The starting design was a 117-residue nanobody that sat against a largely helical face of its target, a VapC45 PIN like domain-containing protein from Pseudomonadota.

Target sequence: MKVFFDNCTSPVLASTLNGYLCHYDHEALHIKDVQGLPAGRHSTDEDWIKFLSASPEAWIFISADRRILKNRGERAALRSAGLHGFILAKGFQKQTSAKNAGSLVQRWPDIENLVSLMSPPVIFEIPVSGKIKSLPF

Starting design: EVQLVESGGGLVQPGGSLTLSCAASGFTFSVYAMAWYRQAPGKKRELVAYILTSGSSDYMKSVKGRFTISRDNAKNSVYLQMNSLRAEDTAVYYCAAANFFEYKVYWGQGTLVTVSS

A model of the two together, with the target as the first chain:
């Protein structure tokens, strides 16, 4: 399984998570390191959503930008893409990179268990603390 | 060897209640997410409820407010309390377990729930 971090997330989160996941035959990549995107790290949300959907690899995504659930073109792309996605709640912007990375690694087994249990397309919000909830889109 | 054994299914009238139980063995129960699925004849299996290792739980829309999932790590068991049962709740109910390290879902054999007058 591969985990995609969009341009609104810190590369530190992707690198830290990848250091944990590589021992379980999974990987995490920040958009800046994903090969084959139309405009690299500057690819639109619709373009990277379509790229992940068309990949033979099993992708999930992490974003810090809830606007992908509001914009009409991006919502339509998400509905057809068949992806599991996770939106970091705004509280992550008020914490250090170390605390954010630690929280994400600590919660990661439950995140992957949700991916195993829930059929795509599905989007969740990850709060700083408390319950991971599905989001309508 | 992982084993999940469901019990508590049966025939019940609309508006009635049942409690399903799932006894787990062959793994460290406290580090697995647990779920209930159901499959009606001629339909695909669907997720009913899950409970994560953190204790966080959620439900499919049609059962929210009527069903409650819980777990007891000391007894290696997960439960589904089903209240206000309806004819559309008729299905075989399956217990499932998921673990990050194994990247797969283990399944029980199922228990039949029939809601009929």
């Amino acid at each position: 399984m591969k985990v995609f971090f969009d341009n609104c997330t810190s590369p530190v989160l992707a690198s830290t998570l990848n250091g944990y996941l590589c021992h379980y035959d999974h990987e995490a990549l920040h958009i800046k390191d994903v090969q084959g995107l139309p405009a690299g790290r500057h690819s639109t949300d619709e373009d990277w959503i379509k790229f992940l959907s068309a990949s033979p690899e099993a992708w999930i995504f992490i974003s810090a930008d809830r606007r992908i659930l509001k914009n009409r073109g991006e919502r339509a792309a998400l509905r057809s893409a068949g992806l599991h996605g996770f939106i970091l709640a705004k509280g992550f912007q008020k914490q250090t990179s170390a605390k954010n990375a630690g929280s994400l690694v600590q919660r990661w087994p439950d995140i992957e268990n949700l991916v195993s249990l829930m059929s795509p397309p599905v989007i969740f919000e990850i709060p700083v603390s408390g319950k991971i909830k599905s989001l309508p889109f | 060897e992982v084993q999940l054994v469901e019990s508590g299914g049966g025939l019940v009238q609309p508006g009635g209640s049942l409690t399903l139980s799932c006894a787990a063995s062959g793994f460290t129960f406290s580090v697995y997410a647990m779920a209930w699925y159901r499959q009606a004849p001629g339909k695909k299996r669907e997720l009913v409820a899950y409970i994560l290792t953190s204790g966080s739980s959620d439900y499919m829309k049609s059962v929210k407010g009527r069903f409650t999932i819980s777990r007891d790590n000391a007894k290696n068991s997960v439960y589904l309390q089903m209240n206000s049962l309806r004819a559309e709740d008729t299905a075989v109910y399956y217990c499932a377990a998921a673990n990050f390290f194994e990247y797969k879902v283990y399944w029980g054999q199922g228990t039949l729930v029939t809601v009929s007058s």

The binder's A35, Y37, L47, Y50 and A98 covered a hydrophobic patch formed by target L114, L117 and M118. CDR2 hydrogen-bonded to target D110, while CDR3 reached target Y20, Y24 and H26. Numbering is sequential along each chain. All structures and binding effects here came from computation, not experiment.

## Mutant 1

Changing F to R at position 101, in CDR3, was predicted to improve binding. Both side chains lay against target Y24, so that contact did not explain the gain. Elsewhere, binder T53 switched its hydrogen bonding from target D110 to N113, and binder Y50 gained contact with target L117. This mutant became the reference, the best design so far and the basis for further edits.

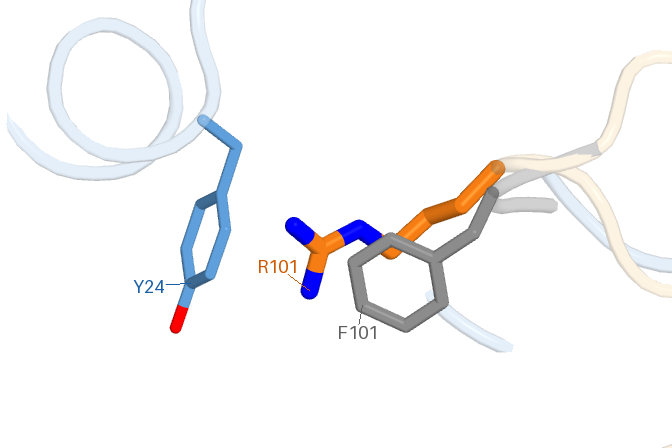
F to R at position 101 beside target Y24, with the old binder laid onto the new pose (old side chain gray, new orange, target blue). The close-ups each come from a single predicted structure, whose polar contacts are dashed; the description keeps to bonds found in a majority of the models.

## Mutant 2

Y to V at position 50, in CDR2, came out far behind in the prediction. The tyrosine had rested on target L114 and L117, whereas valine only grazed the patch and was probably too short to cover it. New hydrogen bonds from binder D58 to target S134 did not compensate.

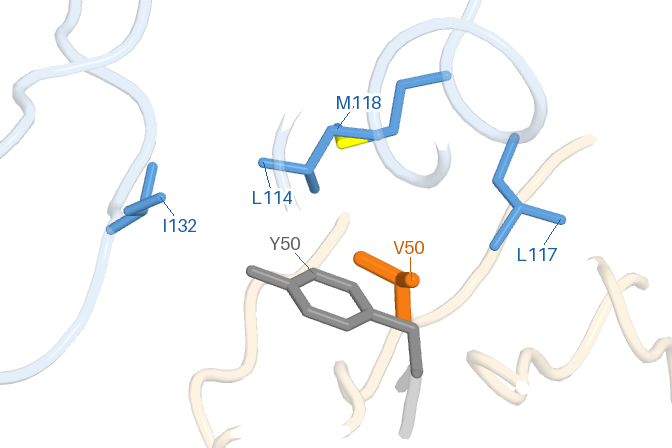
Y to V at position 50, with target L114, L117 and M118.

## Mutant 3

Together, A to M at position 33, T to Y at position 53 and D to E at position 58 were predicted to be strongly deleterious. No reliable pose emerged. Binder A33 and T53 had both met target N113, so larger residues may have crowded that helix.

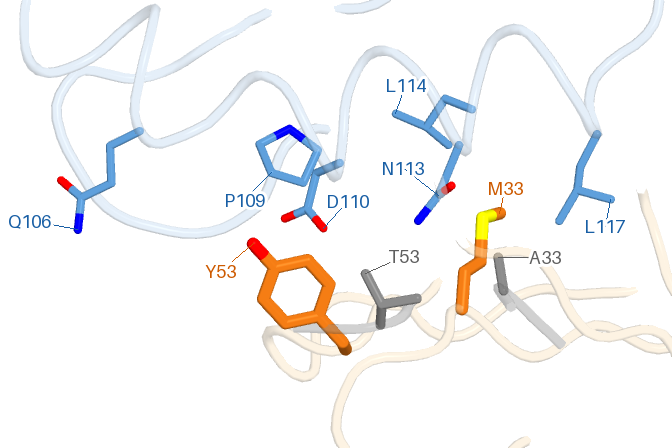
A to M at position 33 and T to Y at position 53, with target D110, N113 and L117.

## Mutant 4

S to T at position 57, F to L at position 100 and V to F at position 105 came out ahead in the prediction, and all three entered the reference. Binder T57 kept the backbone hydrogen bond to target K131. L100 still met target M1, E112 and V115 but no longer H26. Where valine had only brushed target S116, F105 packed against target L117. Better burial of that leucine was a plausible cause, though no edit was tested alone.

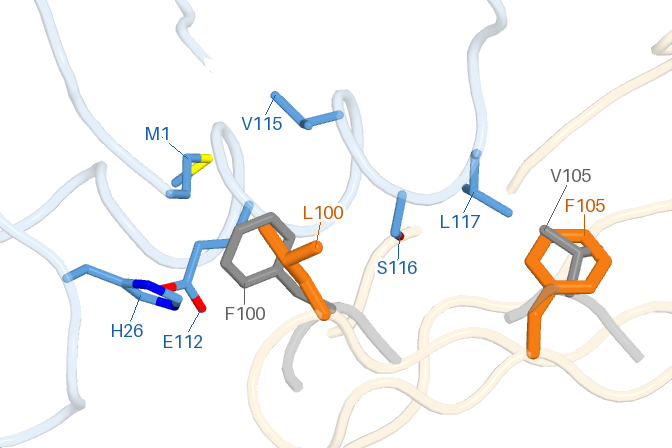
F to L at position 100 and V to F at position 105, with target M1, E112, V115 and L117.

## Mutant 5

In CDR3, Y to G at position 103 was predicted to be beneficial and was carried forward. Tyrosine had leaned on target H26, while glycine made no lasting contact. The contacts did not explain the gain, although glycine may have let the loop bend more comfortably.

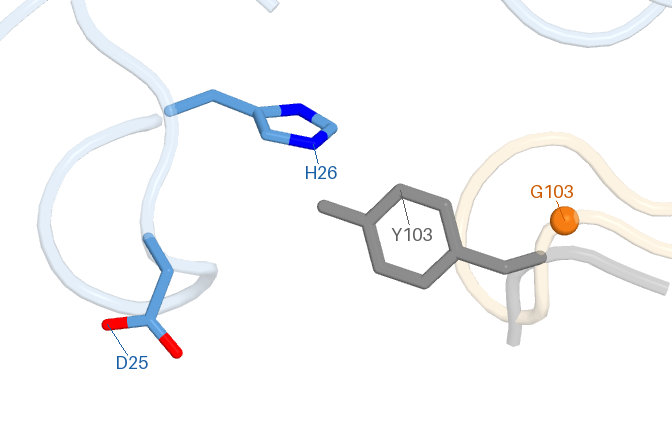
Y to G at position 103, with target D25 and H26.

## Mutant 6

Combining Y to F at position 50, L to V at position 52 and A to G at position 98 was predicted to impair binding severely. Binder V52 kept leucine's partners, but F50 lost target L117, and G98 scarcely reached target S116 and L117, where alanine had packed. Thinner coverage of L117 may have made these modest edits costly together.

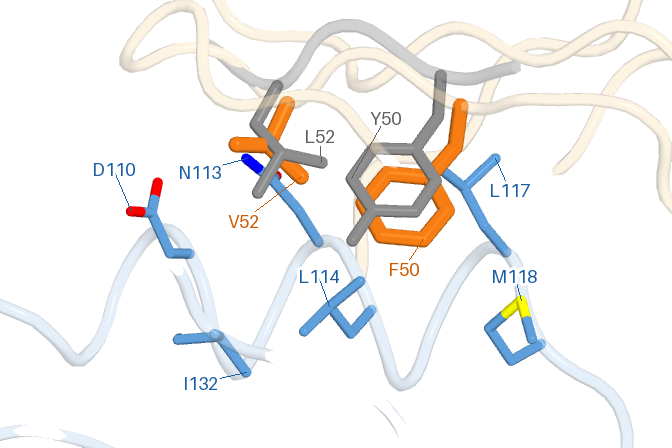
Y to F at position 50 and L to V at position 52, with target D110, N113, L114 and L117.

## Mutant 7

With L to P at position 52, N to Q at position 99 and F to G at position 105, the design fell far behind in the prediction and could not be placed with confidence. Proline may have distorted CDR2 beside target D110, N113 and L114, while glycine removed the ring that had covered target L117.

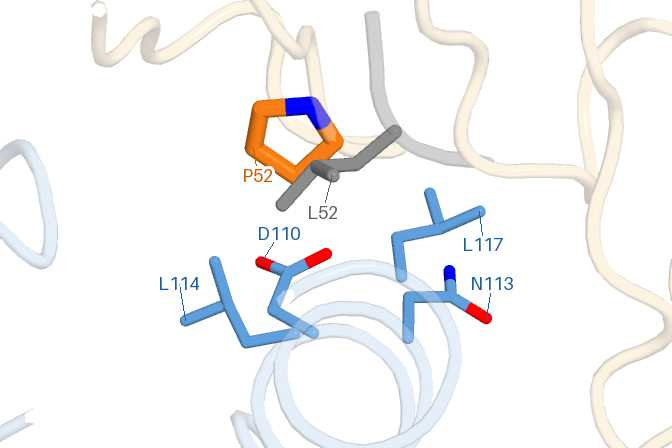
L to P at position 52, with target D110, N113 and L114.

## Mutant 8

D to Y at position 58, R to E at position 101 and F to Y at position 105 were predicted to be highly deleterious, leaving the pose uncertain. In the reference, binder R101 by now formed a salt bridge with target E112 and a hydrogen bond to target Y20. Glutamate would probably repel E112, though the other edits could also have contributed.

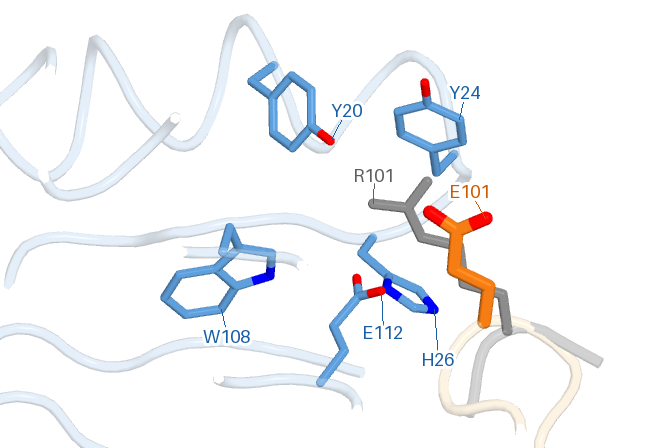
R to E at position 101, laid onto the reference pose, with target Y20, Y24 and E112.

## Mutant 9

Y to H at position 50, T to D at position 53 and R to T at position 101 came out far behind in the prediction. Without a dependable pose, the cause was unclear. The edits put three reference interactions at risk: packing against target L114 and L117, hydrogen bonding to N113, and charge pairing with E112.

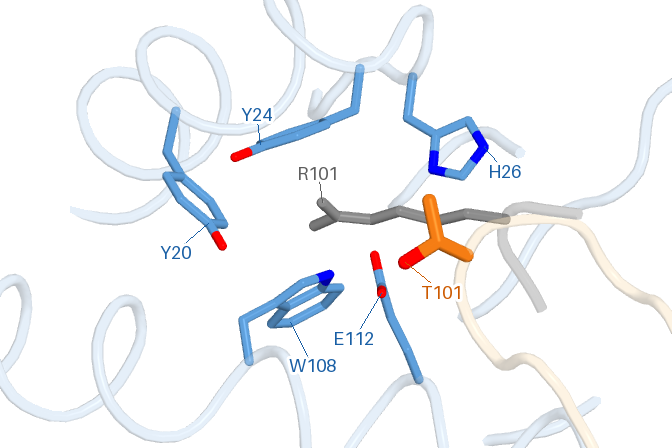
R to T at position 101, laid onto the reference pose, with target Y20, Y24 and E112.

## Mutant 10

N to L at position 99, in CDR3, was predicted to impair binding. Asparagine had no stable target partner, and leucine merely skimmed target S116. Yet binder A98 and F105 lost their packing against target S116 and L117, and binder T53 lost its backbone hydrogen bond to target N113. Position 99 may therefore have helped shape the loop.

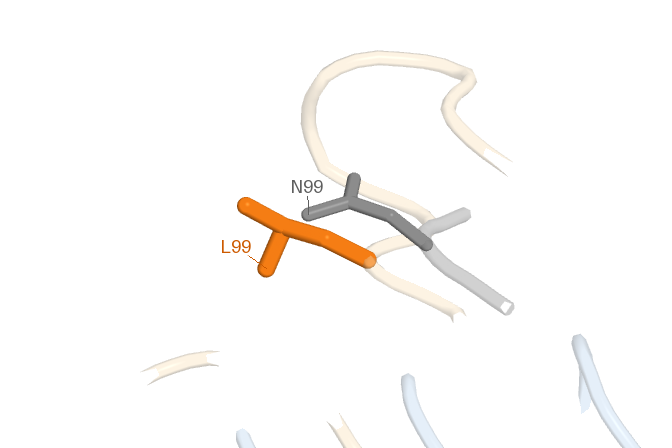
N to L at position 99, with no target residue near enough to draw.

## Mutant 11

On its own, R to S at position 101 came out behind in the prediction. Serine hydrogen-bonded to target E112 but gave up the salt bridge and the contacts with target Y20 and Y24, suggesting that both charge and reach mattered.

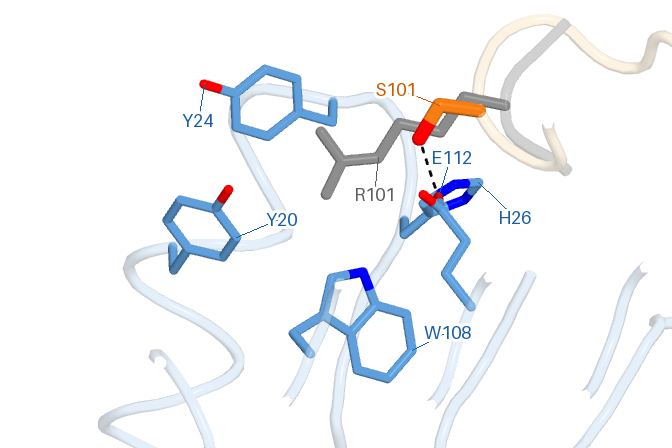
R to S at position 101, with target Y20, Y24 and E112.

## Mutant 12

T to V at position 53, N to H at position 99 and L to V at position 100 were predicted to impair binding greatly. Binder V53, shaped like threonine but lacking its hydroxyl, made neither hydrogen bond to target N113. V100 met target P109 instead of leucine's partners, and R101 lost its bond to target Y20. The losses could not be assigned to one edit.

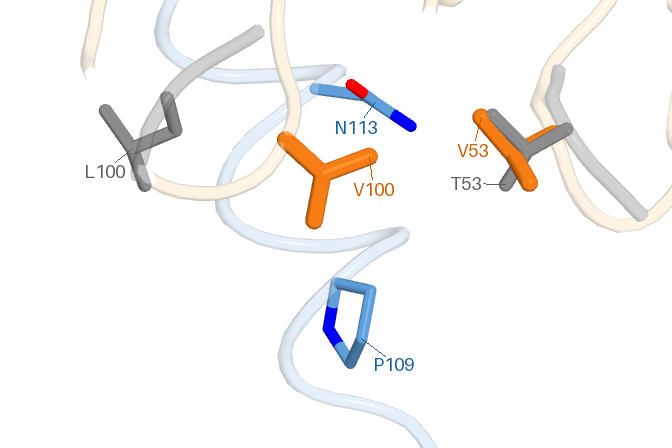
L to V at position 100 and T to V at position 53, with target P109 and N113 and the old binder laid onto the new pose.

## Mutant 13

The set of S to R at position 54, R to H at position 101 and F to V at position 105 was predicted to be strongly deleterious. Binder R54 traded a hydrogen bond with target D110 for one with the backbone of target Q106. H101 retained only target Y24, and V105 fell short of target L117. Polar and hydrophobic losses probably added up.

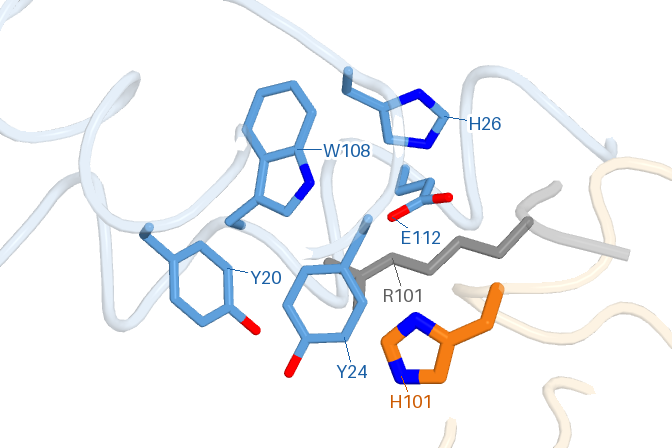
R to H at position 101, with target Y20, Y24 and E112.

## Mutant 14

In CDR1, A to P at position 33 came out behind in the prediction. Proline preserved the packing against target N113 and L117, but binder R101 lost its hydrogen bond to target Y20 and its packing against Y24 and E112. The rigid ring may have shifted the neighbouring CDR3.

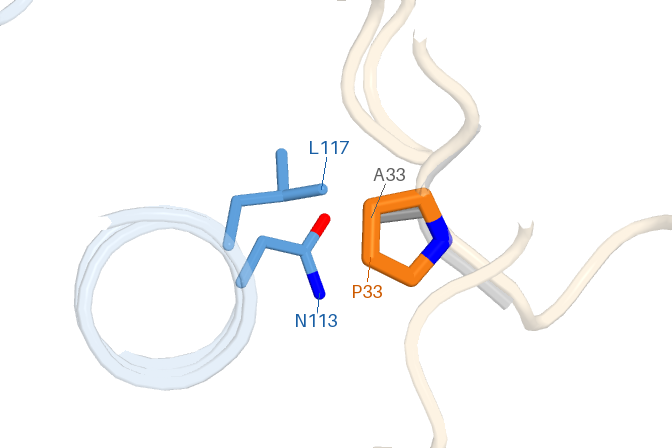
A to P at position 33, with target N113 and L117.

## Mutant 15

L to R at position 52, T to E at position 57 and F to L at position 105 were predicted to impair binding sharply, and gave no trustworthy pose. Binder L52 had nestled against target D110, N113 and L114, where a long, charged residue may have fitted poorly despite the nearby acid.

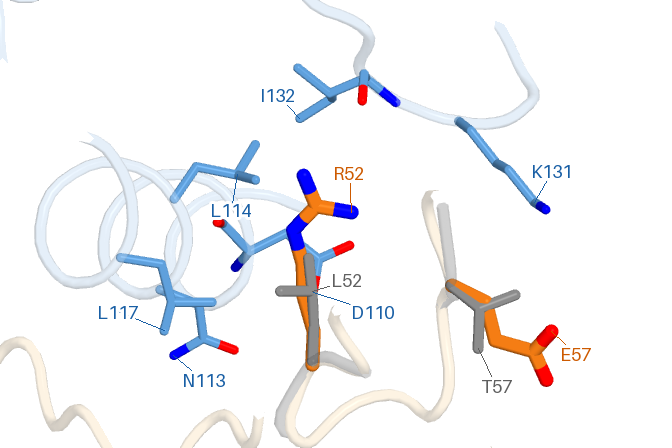
L to R at position 52 and T to E at position 57, laid onto the reference pose, with target D110, L114 and K131.

## Mutant 16

R to Y at position 101 was predicted to be deleterious. Tyrosine lay against target Y24, as the original phenylalanine had, but lacked arginine's bonds to target Y20 and E112. Aromatic packing apparently could not replace them.

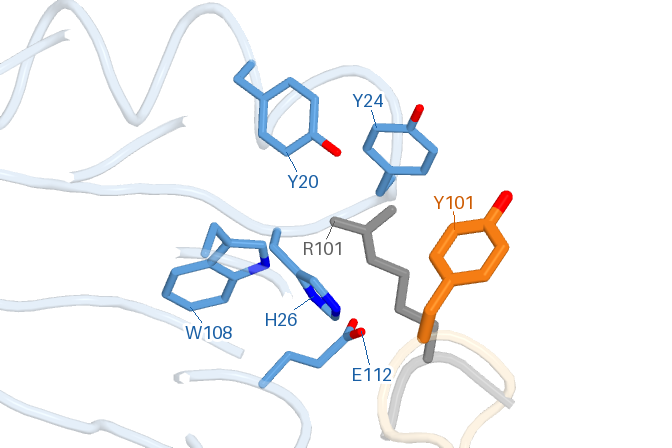
R to Y at position 101, with target Y20, Y24 and E112.

## What the target wanted

Mutant 5 was the best design overall and came out far ahead of the start in the prediction. It carried T57, L100, R101, G103 and F105.

Final design: EVQLVESGGGLVQPGGSLTLSCAASGFTFSVYAMAWYRQAPGKKRELVAYILTSGSTDYMKSVKGRFTISRDNAKNSVYLQMNSLRAEDTAVYYCAAANLREGKFYWGQGTLVTVSS

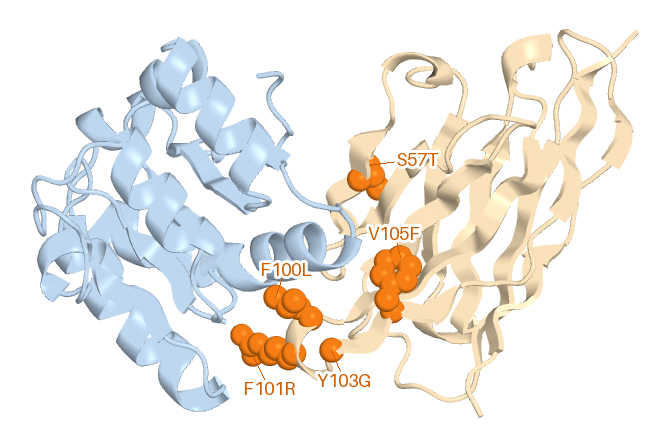
The final complex, with the target pale blue, the binder pale orange and side chains that differ from the start as orange spheres.

The predictions favored thorough coverage of target L114 and L117, using aromatic binder residues at 50 and 105, leucine at 52 and alanines at 33, 35 and 98. Around this core, they favored small hydroxyl-bearing residues at 53 and 54 for target N113 and D110, and a backbone hydrogen bond from 57 to target K131. Arginine was preferred at 101, where it could reach target Y20, Y24 and E112 together. Leucine served at 100, and 103 did better with glycine than tyrosine.

Single edits argued against valine at binder position 50, proline at 33, leucine at 99 and uncharged replacements at 101. Combined edits suggested, less firmly, avoiding proline or arginine at 52, the loss of threonine at 53, an acid at 101 and smaller side chains at 105.